User: What is the target?

Reply: A DUF2283 domain-containing protein from a Verrucomicrobiota bacterium. Its site combines strands and loops, with both acidic and hydrophobic side chains. Every structure and outcome here is computed, not measured.

User: The target sequence is: MSSVKHMLFVRSSKPPIVEIDSESGGVYVRFSDKAVAKTIERQSDGPIITVDVDRQGEVVGIEGLCFTEFSLSQILRQASVRADRVDLSKARFRTAASAHAAAVA

The starting nanobody, numbered sequentially, is: QVQLQESGGGLVQAGGSLRLSCAASGSITNIKFMGWYRQAPGKQRELVAVITDSLTMYADSVKGRFTISRDNAKNTVYLQMDSLRPEDTAVYYCNAGEGMRHIFRYWGQGTQVTVSS

In silico complex, binder last:
Amino acid sequence: MSSVKHMLFVRSSKPPIVEIDSESGGVYVRFSDKAVAKTIERQSDGPIITVDVDRQGEVVGIEGLCFTEFSLSQILRQASVRADRVDLSKARFRTAASAHAAAVA
Amino acid sequence: QVQLQESGGGLVQAGGSLRLSCAASGSITNIKFMGWYRQAPGKQRELVAVITDSLTMYADSVKGRFTISRDNAKNTVYLQMDSLRPEDTAVYYCNAGEGMRHIFRYWGQGTQVTVSS
Repeated sequence: MSSVKHMLFVRSSKPPIVEIDSESGGVYVRFSDKAVAKTIERQSDGPIITVDVDRQGEVVGIEGLCFTEFSLSQILRQASVRADRVDLSKARFRTAASAHAAAVA
Repeated sequence: QVQLQESGGGLVQAGGSLRLSCAASGSITNIKFMGWYRQAPGKQRELVAVITDSLTMYADSVKGRFTISRDNAKNTVYLQMDSLRPEDTAVYYCNAGEGMRHIFRYWGQGTQVTVSS
């Protein structure tokens, strides 16, 4: 059980939205707008990776922290997530609003 | 809304030790991970250590010298810093992330650590 990672799947073919928080180095790759039912932690040699899944067990998004550099294919591989129906070259990248500015107030 | 309060910073000689504390309060039930970042003057903020329910992670520069730990009863995360070097001189910030799609981050005000050679 612990030696075998269960592969998770993205059902949607829509391009993902990638949100990056430059202050923390956090990245969220969002494939779906469905509600998250469960978050699964993935053991990794570097970044901390979690996978959000819906009630059907299909991937909503992937959160990563501590990437030194990344590509979407690398993130999918490290998360043990397949997104075969998605054209990753069409991903849209957004910077997240920094909580730093809000906390200063 | 989550508030973070750091303490434990100060001046220490190289080779010495410090223990930083960060107490979390407010709407803390959705906090998924907590961690420490640091920022030296003129440099970008960098990750030092992170703890989740099941994992810890350290920057390569501090592995073997720093230890992150957590007291869930007190909602407090600690950073034990041993074998300190002048290069560890920085403001150390506590950080916390909420659950589910966690690009939201909370930051403390920071605590200064100065390591003299």

It is our first template, meaning the best design so far. Its CDR2 Ser54 hydrogen-bonds to target Glu41. Would you expect Ser54→Asn to loosen its hold?

Reply: No, the predicted hold is about the same, so the template stays. Asn keeps the bond and packs against that glutamate, apparently an equivalent partner, while framework Arg45 loses its salt bridge to target Glu23.

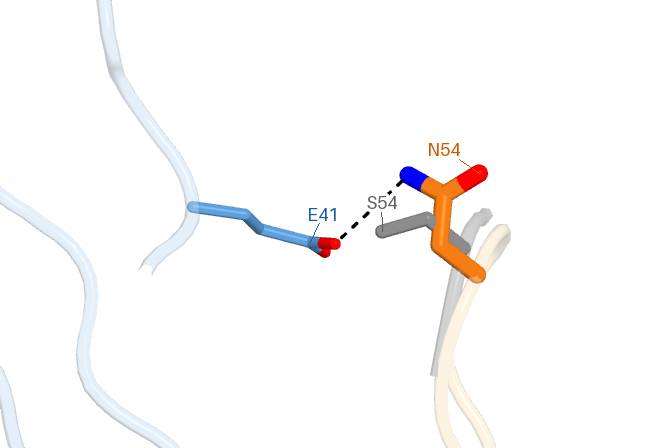
Ser54→Asn beside target Glu41, with the old side chain gray, the new one orange and target residues blue. Dashes in these pictures mark polar contacts in a single prediction; the text counts only contacts that most of the models share.

User: Besides Ser54's bond, CDR3 Arg101 sits near the target's like-charged Arg30, Ile103 contacts its Glu19, Tyr28 and Ala96, and Arg105 bonds to its Ser24 and Glu63. Does Ser54→Arg + Arg101→Leu + Ile103→Ser + Arg105→Gly favour binding?

Reply: The prediction disfavours it. No reliable pose emerges, so contacts cannot explain why, though removing Arg105's salt bridge could contribute.

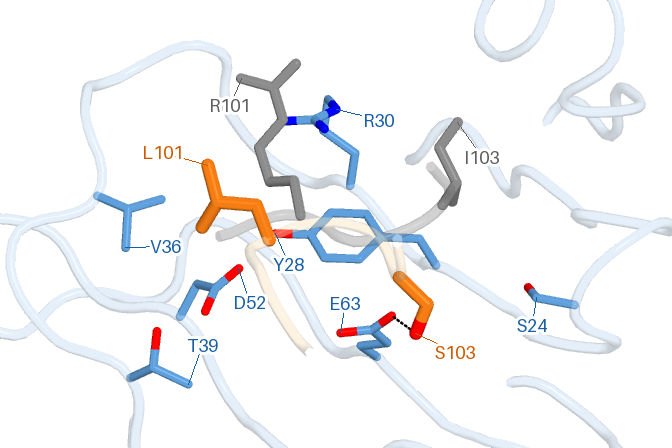
Arg101→Leu and Ile103→Ser near target Tyr28, Arg30 and Glu63.

User: Leu55 only grazes target Glu41, Arg42, Gln43 and Ile48. Would Ser54→Asp + Leu55→Ile + Arg105→Val bind less well?

Reply: Yes, less well in the model, with the pose uncertain. Asp54 might repel target Glu41, and Val105 cannot form a salt bridge.

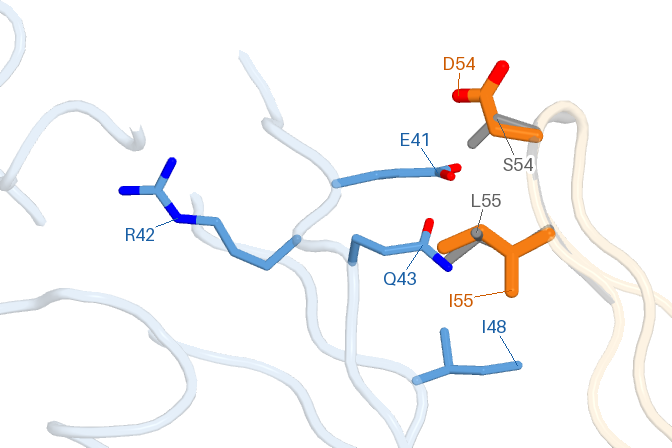
Leu55→Ile and Ser54→Asp, overlaid on the earlier pose near target Glu41 and Ile48.

User: CDR2 Val50 rests against target Ile48 and Leu65. Does Val50→Trp outperform the template?

Reply: No, it is predicted to underperform, without a dependable pose. The broad, rigid ring may not fit against this hydrophobic patch.

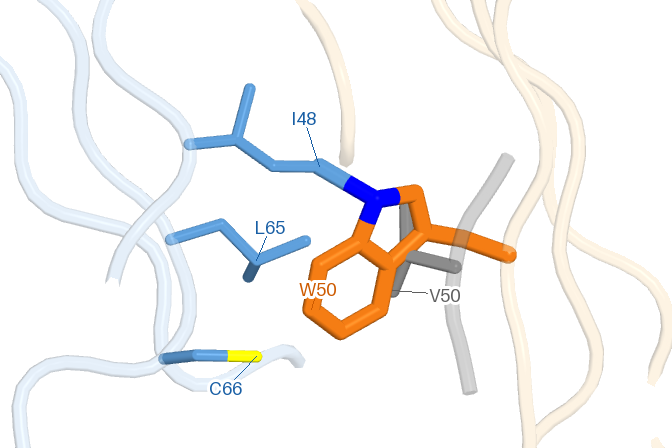
Val50→Trp beside target Ile48, Leu65 and Cys66.

User: Thr52 and Ser54 hydrogen-bond to target Glu41, which Asp53 brushes. Thr52 also contacts target Ile48, while Phe104 has no steady partner. Does Thr52→Arg + Asp53→Gly + Ser54→Asn + Phe104→Leu damage the interface?

Reply: No, predicted binding benefits, making this the template. In a shifted pose, Arg52 lies along target Ile48 and Thr50 and salt-bridges to Glu63, a plausible gain on an acidic surface. Asn54 adds a backbone hydrogen bond with target Glu41, and Leu104 meets target Ala99. Some framework contacts disappear, and the credit cannot be divided.

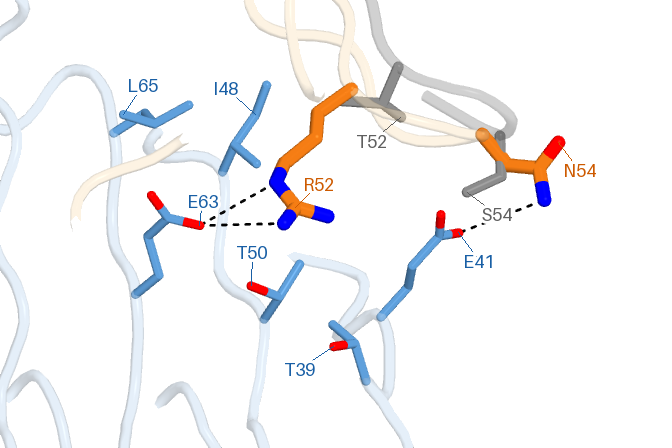
Thr52→Arg and Ser54→Asn near target Glu41, Ile48, Thr50 and Glu63.

User: Gly53 skims target Glu41, Asn54 bonds to it, and Arg105 now pairs with target Asp21. What's the verdict on Gly53→Met + Asn54→Ala + Arg105→Ser?

Reply: Unfavourable, with weaker computed binding. The pose moves and Met53 meets target Thr39 and Glu41, but Ala54 keeps only the backbone bond and Ser105 trades the salt bridge for a hydrogen bond. Those polar losses may matter.

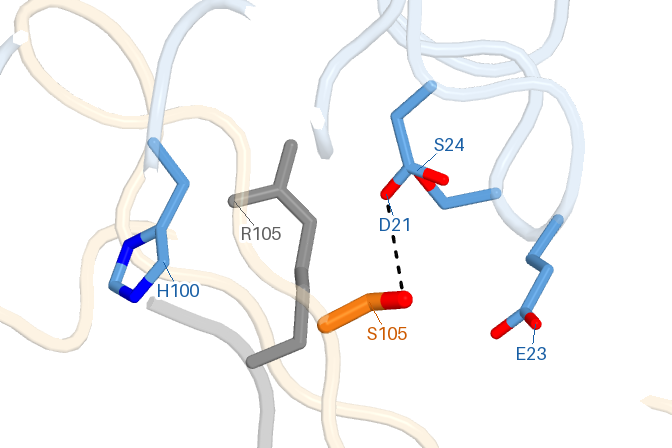
Arg105→Ser near target Asp21, Glu23 and Ser24.

User: Arg52 touches target Ile48, Thr50 and Glu63. Would you expect Arg52→Ala to loosen the hold?

Reply: Yes, the modelled hold loosens. Ala reaches only target Ile48. The binder shifts and its Lys32 takes over target Thr50 and Glu63, apparently without replacing arginine's combination of reach, packing and charge.

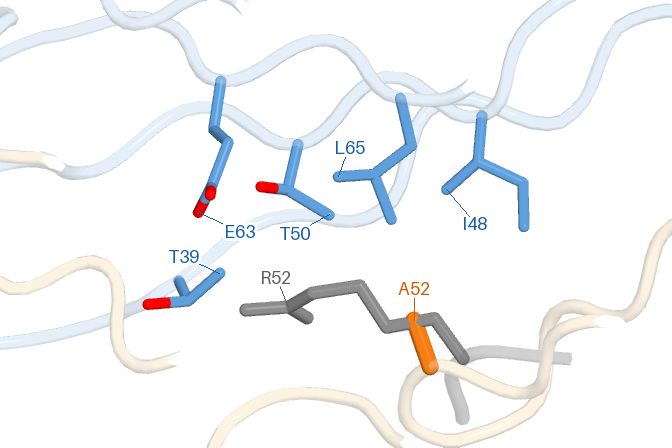
Arg52→Ala near target Ile48, Thr50 and Glu63.

User: Met57 contacts target Ile48 and Cys66, and Arg101 contacts target Tyr28 and Val36, close to Arg30. Does Met57→Phe + Arg101→Ile favour binding or disfavour it?

Reply: The prediction favours it, and it becomes the template. Phe57 extends the packing to target Gly46, while Ile101 settles against target Glu19. Broader packing, relief of charge repulsion or both could be responsible.

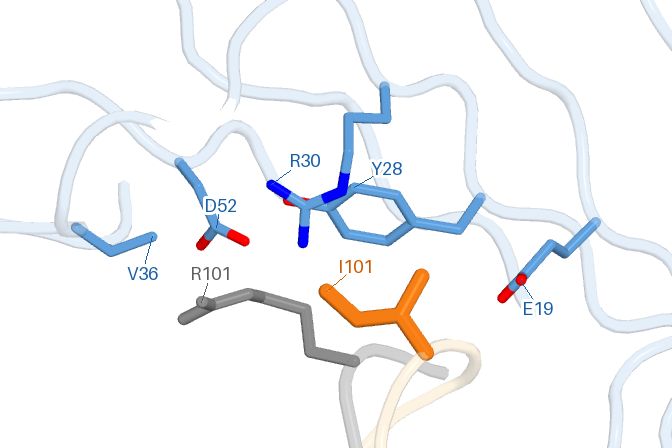
Arg101→Ile near target Glu19, Tyr28 and Arg30.

User: Arg52 retains its partners, Phe57 covers target Gly46, Ile48 and Cys66, and Tyr106 has no lasting contact. Would Arg52→Gly + Phe57→Met + Tyr106→Met bind less well?

Reply: Yes, far less well by prediction, and the pose changes. Met57 keeps the same neighbours and Met106 remains unengaged, so suspicion falls on Gly52, which gives up the packing and salt bridge.

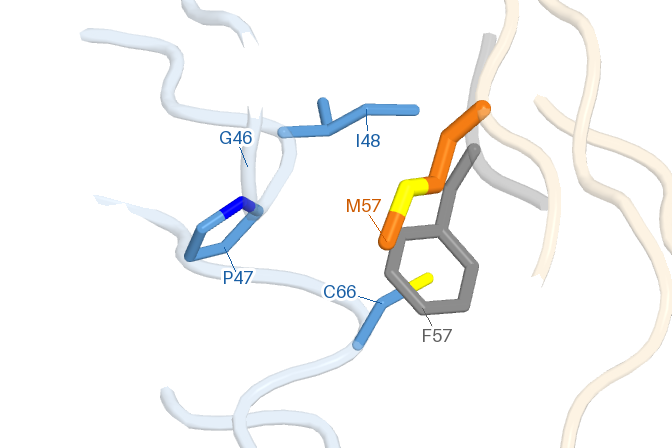
Phe57→Met beside target Gly46, Ile48 and Cys66.

User: From those same contacts, does Arg52→Asn + Phe57→Tyr outperform the template?

Reply: No, it underperforms in the model. Tyr57 preserves the ring's contacts, but the shorter, neutral Asn52 reaches only target Ile48. Losing the pairing with target Glu63 is again a likely cost.

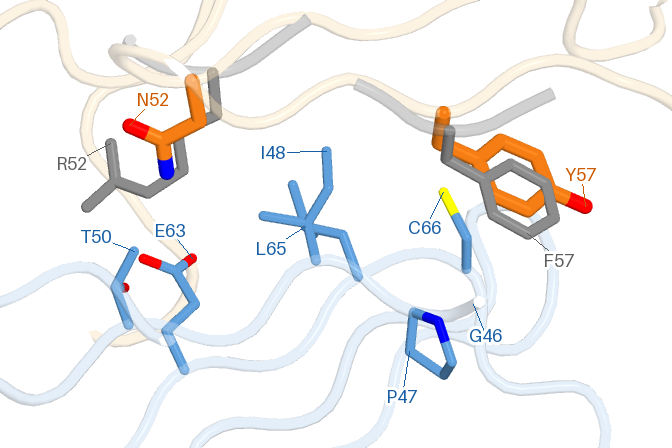
Arg52→Asn and Phe57→Tyr near target Ile48, Glu63 and Cys66.

User: With Gly53 barely meeting target Glu41 and Phe57 on the Ile48 patch, does Gly53→Asn + Phe57→Ile damage the interface?

Reply: Yes, predicted binding suffers greatly, and no trustworthy pose remains. CDR2 may need glycine's flexibility, or branched Ile may fit the patch poorly.

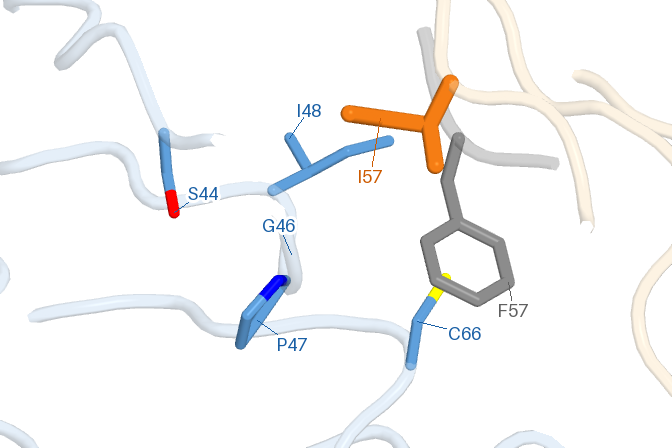
Phe57→Ile near target Gly46, Pro47, Ile48 and Cys66.

User: Next to Gly53, Leu55 packs against target Glu41 and Ile48, while Ile103 grazes target Ala99. What's the verdict on Gly53→Val + Leu55→Tyr + Ile103→Val?

Reply: Very unfavourable, with much weaker predicted binding. Without a credible pose, crowding in CDR2 is only a guess.

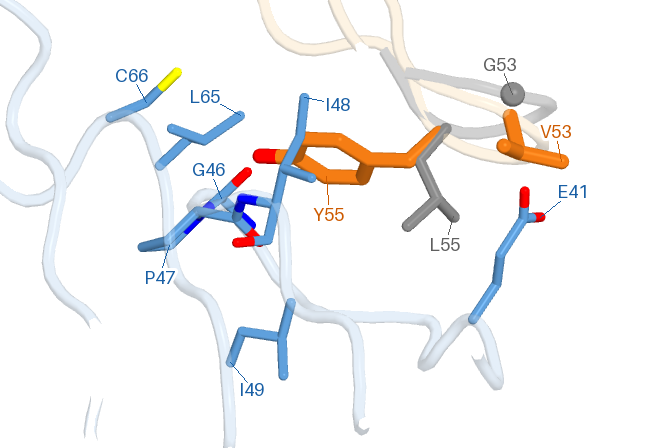
Leu55→Tyr and Gly53→Val, overlaid on the earlier pose near target Glu41 and Ile48.

User: CDR1 Phe33 leans on target Leu65. Gly99 brushes target Glu63, while Met100 makes a backbone bond with it and contacts target Tyr28. Would you expect Phe33→Ile + Gly99→Asn + Met100→Ala to loosen the hold?

Reply: No, the computed hold tightens, giving a new template. Ile33 and Asn99 keep their predecessors' contacts. Ala100 retains the backbone bond and nestles against target Gly26, Glu63 and Leu65, although Arg105 loses its bonds. A small residue may seat CDR3 more snugly, but its effect is not isolated.

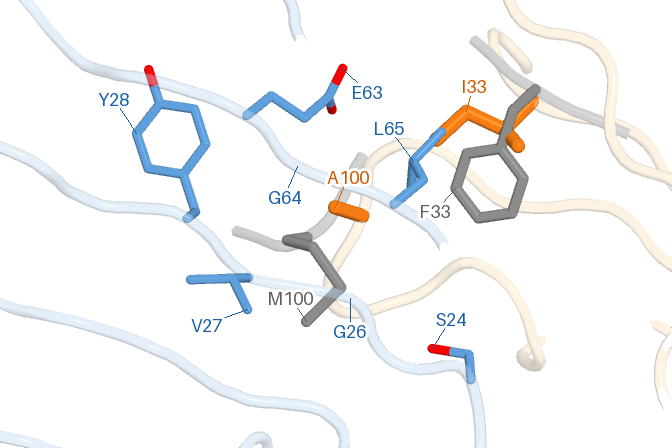
Met100→Ala and Phe33→Ile near target Gly26, Glu63 and Leu65.

User: Ala100 sits there, Leu55 contacts target Glu41, Gln43 and Ile48, Ile101 contacts target Glu19 and Val27, and His102 has no steady partner. Does Leu55→Met + Ala100→Leu + Ile101→Ser + His102→Arg favour binding?

Reply: The model strongly disfavours it. Leu100 adds target Gly64, Ser101 moves to target Tyr28, and Met55 loses target Gln43. Arg102 bonds to target Tyr28 and Asp52 but approaches Arg30. The pose shifts and binder Arg52 loses its salt bridge, perhaps outweighing the new contacts.

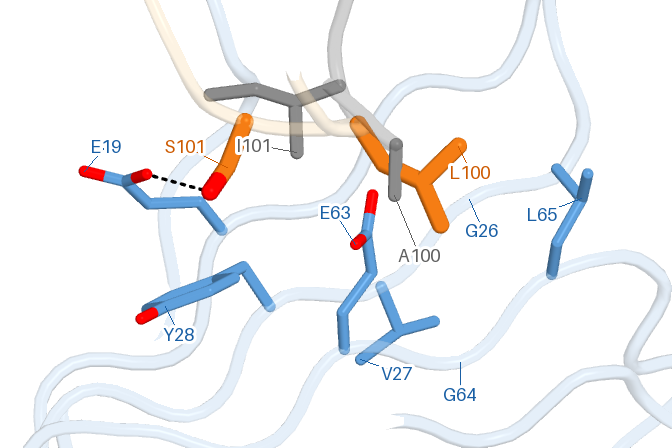
Ala100→Leu and Ile101→Ser near target Glu19, Tyr28, Glu63 and Leu65.

User: Val50 contacts target Ile48 and Cys66, and Ile103 skims target Ser24. Would Val50→Arg + Ile103→Asn bind less well?

Reply: No, about as well in the prediction, so the template stands. Arg50 keeps only target Cys66, which binder Leu47 loses, while Asn103 bonds to target Ser24 and touches Leu65. Gains and losses may cancel.

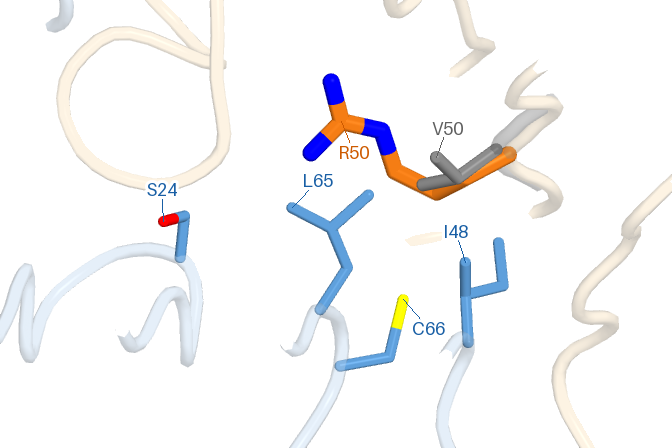
Val50→Arg near target Ile48, Leu65 and Cys66.

User: Given that light touch on target Ser24, does Ile103→Ala outperform the template?

Reply: Yes, it is predicted to outperform, and takes over as template. Ala103 only grazes target Ser24 and Leu65, but Ala100 gains a backbone bond with that serine while losing target Gly26. Less bulk may let CDR3 settle better.

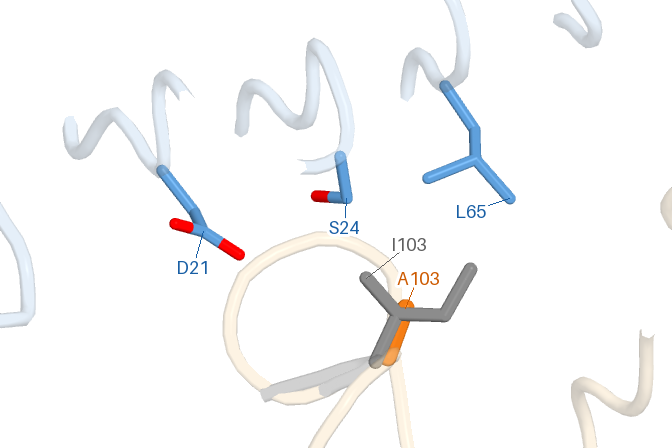
Ile103→Ala near target Asp21, Ser24 and Leu65.

User: Leu55 still contacts target Glu41, Gln43 and Ile48, while Ala100 has backbone bonds with target Ser24 and Glu63 and rests on Leu65. Does Leu55→Ile + Ala100→Ser damage the interface?

Reply: Yes, modelled binding suffers severely. Ile55 keeps only target Glu41, and Ser100 touches target Tyr28 instead of its former partners. In the altered pose, Arg52 swaps target Glu63 for Glu41, and Asn54's bonds vanish. Either branching at 55 or polarity at 100 could unseat the loops.

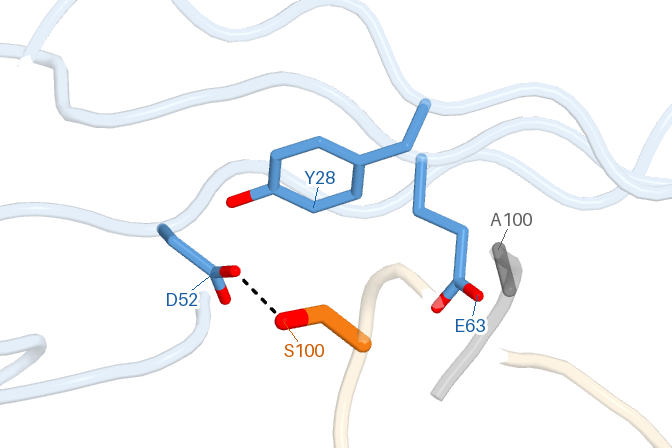
Ala100→Ser near target Tyr28, Asp52 and Glu63, with the old binder overlaid on the new pose.

User: Which design is best overall?

Reply: The Ile103→Ala variant, with a confidently modelled interface and far better predicted binding than the start. It also carries Phe33→Ile + Thr52→Arg + Asp53→Gly + Ser54→Asn + Met57→Phe + Gly99→Asn + Met100→Ala + Arg101→Ile + Phe104→Leu.

Its sequence is: QVQLQESGGGLVQAGGSLRLSCAASGSITNIKIMGWYRQAPGKQRELVAVIRGNLTFYADSVKGRFTISRDNAKNTVYLQMDSLRPEDTAVYYCNAGENAIHALRYWGQGTQVTVSS

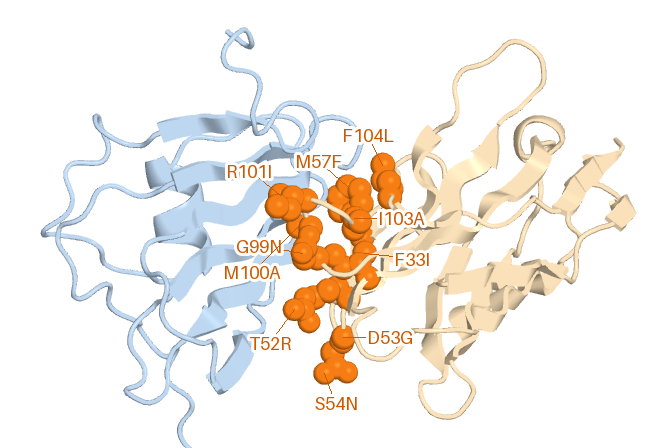
The final complex, with the target pale blue, the binder pale orange and side chains differing from the start as orange spheres.

User: What does this target want from a binder?

Reply: The predictions favour hydrophobic cover for target Ile48, Leu65 and Cys66, supplied by binder Ile33, Leu47, Val50, Leu55 and Phe57, alongside polar partners for its glutamates. Arg52 has the clearest support, pairing with target Glu63, while Asn54 hydrogen-bonds to target Glu41.

In CDR3, they favour small residues at 100 and 103, with Ala100's backbone bonding to target Ser24 and Glu63. Nonpolar Ile101 packs against target Glu19 through Ile20 and Val27 through Tyr28, and Leu104 against target Glu23 and Ser24.

They argue against Trp at binder position 50 and short residues at 52. More tentatively, since these substitutions come only in groups, they discourage replacing Gly53, Leu55 or Ala100, or placing positive charge near target Arg30.